# Substitutions in a nanobody against a cyanobacterial S23 ribosomal protein

A glutamate projects from the last helix of the target, an S23 ribosomal protein from Cyanophyceae, placing an acidic group beside a run of hydrophobic residues. The starting nanobody meets this helix mainly with CDR2, while CDR3 reaches across the neighboring helices.

Target sequence: MSQFLTRKQRYIIDQLPIRLGGIAANLARVNSFGKNPKNSKLVASLLRESAWFIEWSAPDTSLEFALELVEIQRQIVRWLADWSRIWNDELEREIVLAKSQNWSESLLIRSGLLEP

Starting binder sequence: EVQLVESGGGLVEAGGSLRLSCVASGLTSNIAAMAWFRQVPGQEREFVSHIFVVSGKTYYADSVKGRFTISRDNAKNAMYLQMNELKPDDTAVYYCAALAEVRGRGGYYGARLFWGQGTQVTVSS

Structure prediction before any mutation:
């Protein structure tokens, strides 16, 4: 069954809290994997997938939360547009990692996954 | 798989204190947050407190603010709940939980709660 579904179709089957948890998990992995300079491609792919997941989830959130998600997505897109420079500058790379981790924790709070 | 073992529950008089412990084992490197929930029979589990592993930020339910303190020992994968000024209404089974980031179906990372078995806290009047 899953072999016939697009990535979007597989993602939107999950309930919104799980979908938001997926964004948070990717952003936490940006921080953890990004500590190894060899992981440029992996980190970029996690950021790109996070931007896709935001696009596919934001319409199902409140307006206030959707605006926060869109601002995260815009920053990700700006980083990816200049990825070689960002990744190869140690200070810029550290900003990507730190912001991604902070966003991950904020999204876990907002997701409802920490509610019974 | 994450395994969680709670300890420290028991019987205490109102106004007293208890300290709960929770030790995580198994795939602990993927834990993003650890939490305490509680449940009275016939009711849904209630959020008590959580702590983020990376930032150390803590959060509390309004009913326990100022009385309960969550903390974590980074080296031991252990979390604690110091419960002071206990009230009969705090009587419940207390569950440790871990929010772990695991690879889900479809090949993307997800987040899942893993639960301990619970420890009974009974506050007598």
């Amino acid at each position: 069954m899953s072999q016939f579904l697009t990535r979007k179709q597989r993602y939107i089957i999950d309930q919104l809290p799980i979908r938001l948890g997926g964004i948070a998990a990717n952003l936490a992995r940006v921080n953890s994997f990004g500590k190894n300079p060899k992981n440029s491609k992996l980190v970029a792919s996690l950021l790109r997938e996070s931007a896709w997941f935001i696009e596919w989830s934001a319409p199902d959130t409140s307006l206030e939360f959707a605006l926060e998600l869109v601002e995260i997505q815009r920053q990700i897109v700006r980083w990816l547009a200049d990825w070689s420079r960002i990744w190869n500058d140690e200070l810029e790379r550290e900003i990507v990692l730190a912001k991604s981790q902070n966003w991950s924790e904020s999204l876990l709070i907002r997701s409802g996954l920490l509610e019974p | 798989e994450v395994q969680l073992v709670e300890s420290g529950g028991g019987l205490v008089e109102a106004g007293g204190s208890l300290r709960l412990s929770c030790v995580a084992s198994g795939l602990t490197s993927n834990i993003a947050a650890m939490a305490w929930f509680r449940q009275v029979p016939g009711q849904e589990r209630e959020f008590v407190s959580h702590i983020f592993v990376v930032s150390g930020k803590t959060y509390y339910a309004d009913s326990v603010k100022g009385r309960f303190t969550i903390s974590r020992d980074n080296a031991k994968n252990a979390m604690y709940l110091q419960m002071n000024e206990l009230k009969p209404d705090d009587t419940a089974v207390y569950y440790c939980a871990a929010l772990a980031e695991v690879r889900g179906r479809g090949g993307y990372y997800g987040a899942r709660l893993f639960w301990g078995q619970g420890t009974q806290v009974t506050v007598s009047s």

All structures and binding effects described here are computed, not measured. Numbering is sequential along each chain, without an antibody scheme. Every substitution is in the binder, and each mutant is built on and compared with the baseline, the best design so far.

## CDR2 and CDR3 together

Relative to the baseline, F52A+S55K+Y108I+G110W greatly weakens the predicted association. In the baseline, binder F52 lies against target E105, L108 and I109, and binder S55 hydrogen-bonds to that glutamate, E105. Binder Y108 contacts target Y11, G22 and F53 and hydrogen-bonds to D14, while binder G110 grazes target G22 and A25. The mutant has no reliable pose, and no single substitution can be blamed.

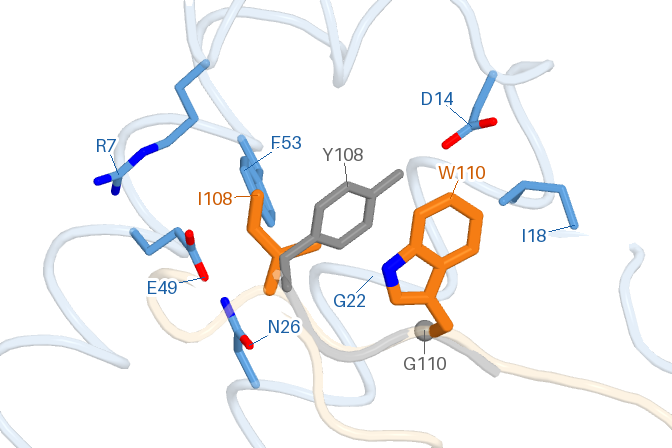
Y108I and G110W overlaid on the earlier pose near target D14, G22 and F53, with old side chains gray, new ones orange and target residues blue. In every panel, a dashed line is a polar contact in that particular model; the text goes by what most predictions agree on, which may be fewer bonds.

## The target's last helix and tail

For L99Y, the model expects binding to fall sharply. Leucine at this CDR3 position touches target L108 and L114, whereas tyrosine keeps only L108. Framework F37 also loses target P116, suggesting that the larger ring disturbs the fit of the target's tail.

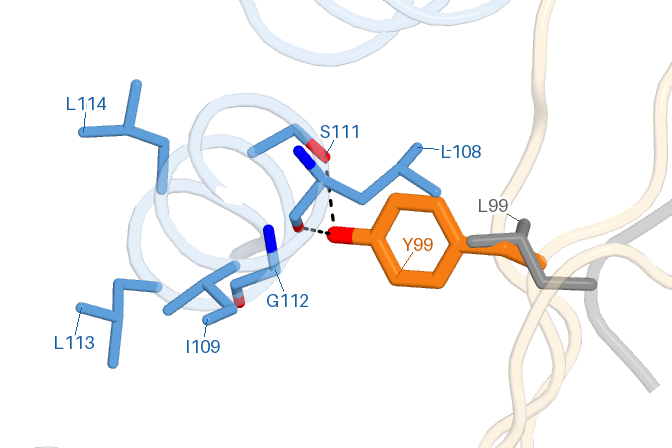
L99Y beside target L108, L113 and L114.

The S55Y mutant looks, in the prediction, like a much worse binder than the baseline. The serine hydrogen-bonds to target E105 through both backbone and side chain, and with tyrosine the complex cannot be placed confidently. A hydroxyl on a long ring probably cannot reproduce that close geometry.

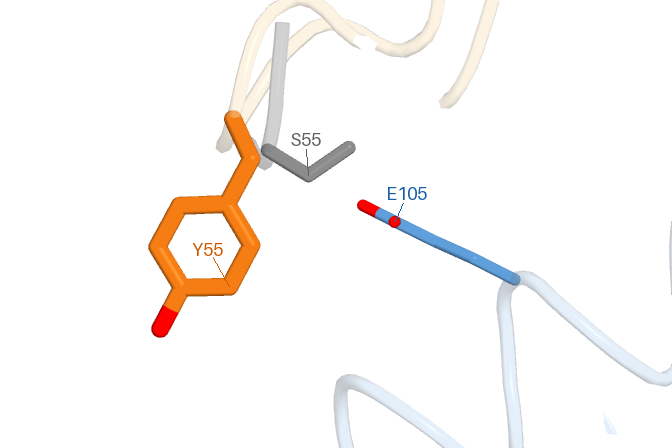
S55Y overlaid on the earlier pose beside target E105.

On this prediction, F52Y would make binding far weaker. The tyrosine gains hydrogen bonds to target S104 and contact with A28, but leaves I109 as the pose shifts. Binder V54 trades target Q101 for S32, binder S55 loses its backbone bond to target E105, and binder F37 loses target P116. Accommodating the hydroxyl appears to cost more than its bonds return.

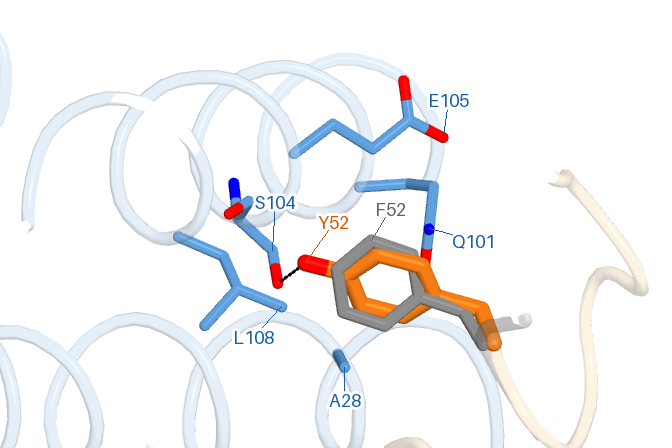
F52Y near target A28, S104, E105 and L108, with the old binder overlaid on the new pose.

## CDR3 and the target's N-terminal half

Judged against the baseline, the G106E mutant's modelled hold is much looser. The glycine only brushes target R10, and glutamate yields no dependable pose despite that nearby positive charge. The contacts do not explain this, though repulsion from target D14 is possible.

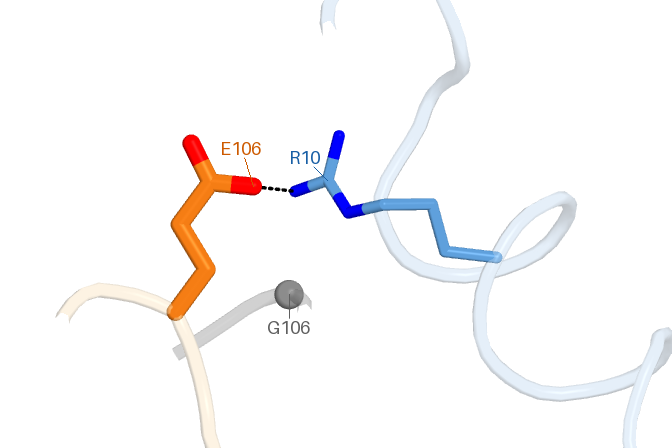
G106E beside target R10.

Y108S greatly weakens the computed association. Serine keeps a hydroxyl but lacks the ring that meets target Y11, G22 and F53 and carries the hydroxyl out to D14. No trustworthy pose emerges, suggesting that this site needs a substantial side chain.

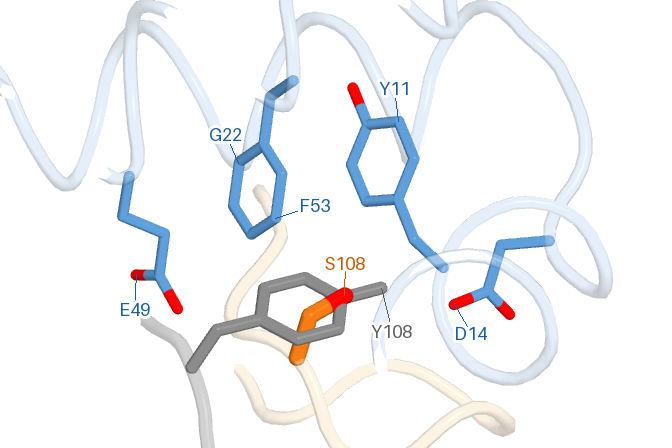
Y108S with target Y11, D14, G22 and F53.

For Y109L, the model expects binding to hold roughly level. Tyrosine rests against target R29 and L46, and leucine against A25 and R29. Either seems able to cover the arginine's aliphatic stem. The starting design remains the baseline.

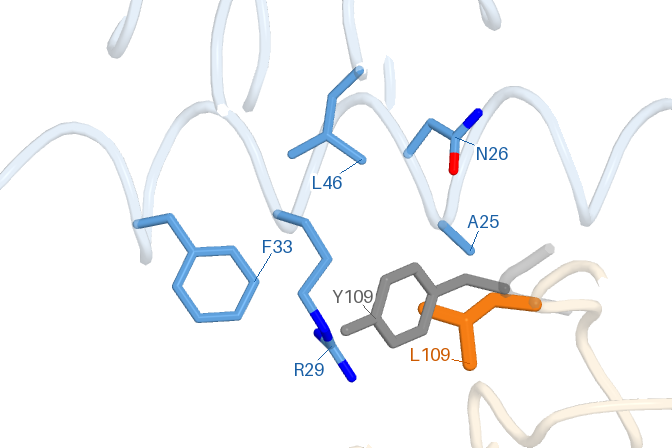
Y109L near target A25, R29 and L46.

The N30G+G106N+Y108F+L113K mutant looks like a better binder in the prediction, and becomes the baseline. In CDR1, G30 gives up a hydrogen bond to target R29, while binder N106, like the glycine, only skims target R10. Binder F108 loses the bond to target D14 and the G22 contact, but keeps Y11 and F53 and adds R7, R10 and E49. Binder K113 replaces glancing contact with the tail by hydrogen bonds to the backbone of target L113 and E115. The reseated ring and the lysine are plausible contributors, but neither is isolated.

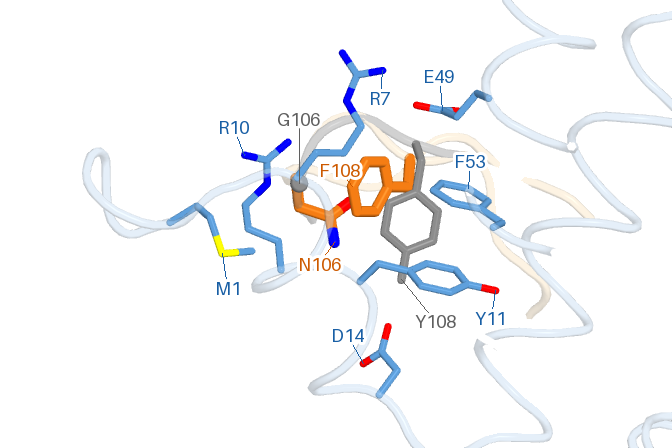
Y108F and G106N among target R7, R10, Y11, E49 and F53.

On this prediction, H50F+V102H+N106Y+F108Y would make binding weaker. Binder position 50 touches target L114 either way, and position 102 has no persistent contact with either side chain. Binder Y106 spreads over target R10, I13 and D14, while Y108 regains target G22 and the D14 bond but leaves R7, R10 and E49. Binder E101 shifts its packing from target A25 to R29. The result fits a preference for phenylalanine at 108 without establishing it.

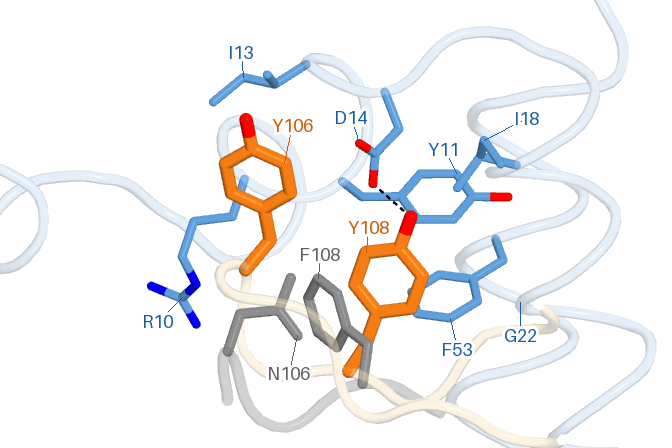
F108Y and N106Y with target R10, Y11, I13, D14 and F53.

## The center of the site and its flanks

The V54S+K57R+E101V+F108M mutant's modelled hold is far looser than the baseline's. Binder position 54 goes from packing against target Q101 to grazing it and N31. Position 57, lightly touching target N102 and E105 before, now brushes only E105. Binder V101 keeps target A25 but lacks the backbone hydrogen bond to R29, and binder M108 keeps target R7, Y11 and F53 but loses R10 and E49. These losses may add up.

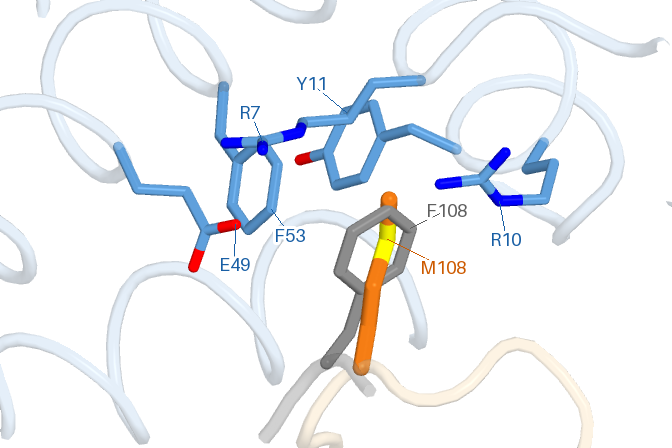
F108M with target R7, R10, Y11, E49 and F53.

Relative to the baseline, A33E+F52Y+E101D+F108Y greatly weakens the predicted association. It puts a charge where binder A33 grazes target L114, shortens the acid beside target A25 and R29, and adds hydroxyls to both phenylalanines. The pose is too uncertain to assign new contacts. F52Y, already unfavorable alone, may be part of the cause.

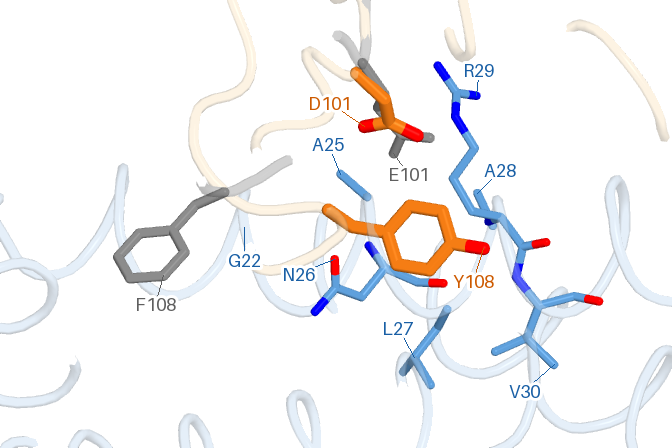
F108Y and E101D overlaid on the earlier pose, with target G22, A25 and R29.

For A33G+F108L+Y109F+A111G, the model expects a steep fall in binding. The glycines remove methyl groups near target L114 and G21, leucine replaces the ring against target Y11 and F53, and binder position 109 loses its hydroxyl near target R29. No credible pose results. Reduced packing and looser loops are both possible causes.

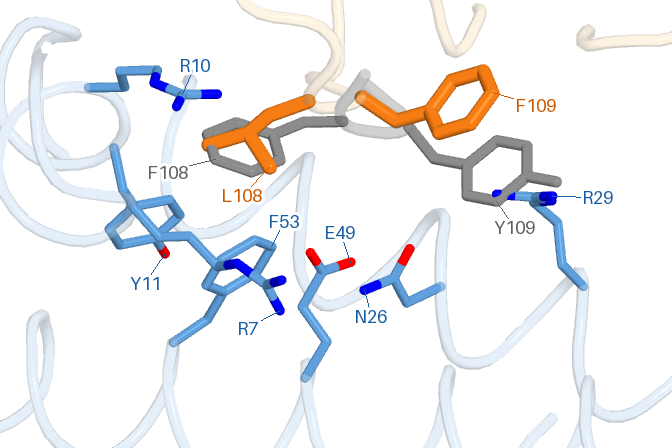
F108L and Y109F near target R10, Y11, R29 and F53.

The F52S+L99I+Y109F+K113R mutant is predicted to be a much worse binder. Serine removes the ring covering target E105, L108, I109 and L114, and isoleucine reshapes the side chain against target L108, L113 and L114. Arginine replaces the lysine bonded to the tail, and Y109F recurs beside target R29. Loss of binder F52 is a likely factor, but with no reliable pose the effects cannot be separated.

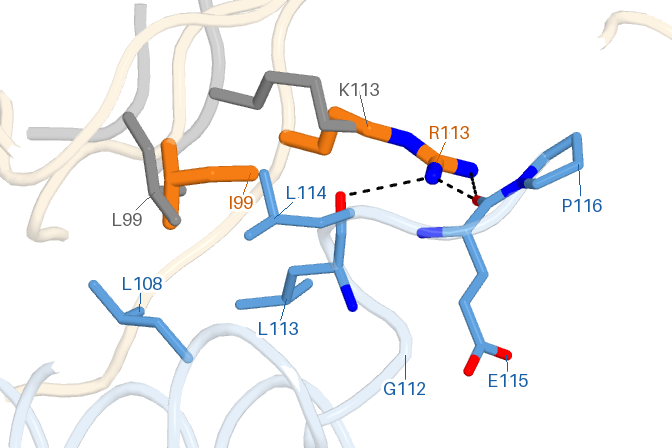
K113R and L99I beside target L108, L113, L114 and E115.

On this prediction, S55N would make binding far weaker. Asparagine can donate hydrogen bonds, yet the model finds no convincing pose when it replaces the serine bonded to target E105. Together with S55Y, this suggests that small size matters here as well as polarity.

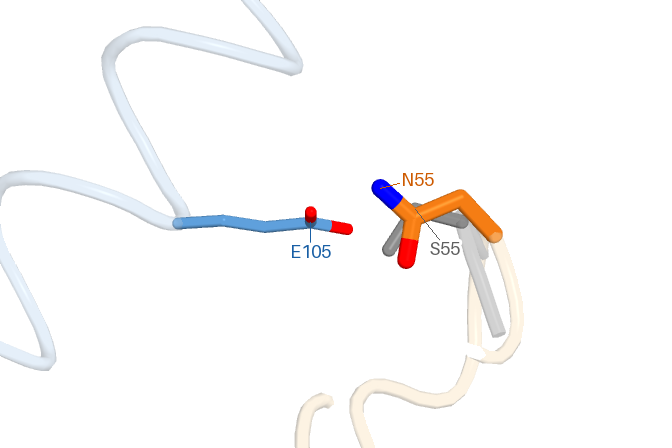
S55N overlaid on the earlier pose beside target E105.

Judged against the baseline, the E101Y mutant's modelled hold is firmer, and the substitution is kept. The glutamate touches target A25 and makes a backbone hydrogen bond to R29. Tyrosine gives up that bond but lies across target A24, A25, A28 and L108 and hydrogen-bonds to S104. The small alanines apparently leave a shelf for the ring, with a polar partner at its far end. Binder N106 also gains a hydrogen bond to the backbone of target R10.

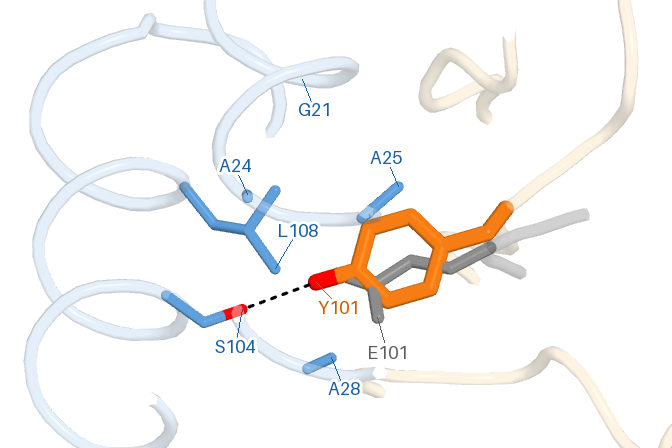
E101Y with target A24, A25, A28, S104 and L108.

## The interface as a whole

The best design carries N30G+E101Y+G106N+Y108F+L113K. It has a confidently modelled interface and is predicted to bind far better than the start.

Final binder sequence: EVQLVESGGGLVEAGGSLRLSCVASGLTSGIAAMAWFRQVPGQEREFVSHIFVVSGKTYYADSVKGRFTISRDNAKNAMYLQMNELKPDDTAVYYCAALAYVRGRNGFYGARKFWGQGTQVTVSS

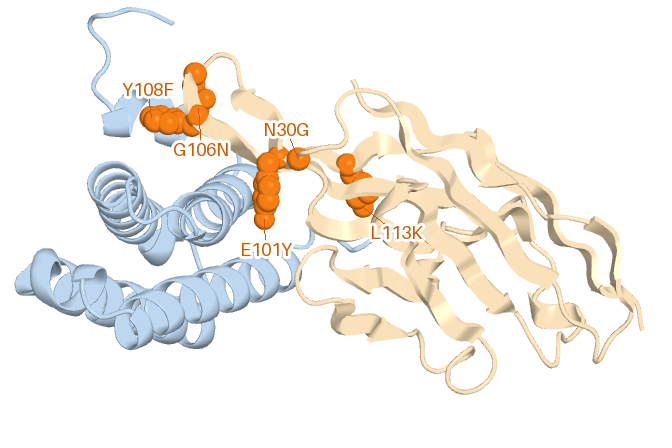
The final complex, with the target pale blue, the binder pale orange and side chains that differ from the start as orange spheres.

The predictions favor a binder that covers the target's nonpolar surfaces and places hydrogen bonds precisely around them. Along the last helix and tail, they favor phenylalanine at binder 52 against target L108 and I109, a small serine at binder 55 for target E105, and leucine at binder 99 against target L108 and L114. At the center, tyrosine at binder 101 suits the alanine shelf and target S104.

Target Y11 and F53 appear to want an aromatic ring at binder 108. Phenylalanine there, asparagine at 106 near target R10 and D14, and lysine at 113 for the tail's backbone are favored only as a group, together with G30. Binder 109 tolerates tyrosine or leucine. The predictions argue against tyrosine at binder 52 or 99, larger side chains at 55, glutamate at 106 and serine at 108, and against new hydrogen bonds that come at the expense of the existing fit.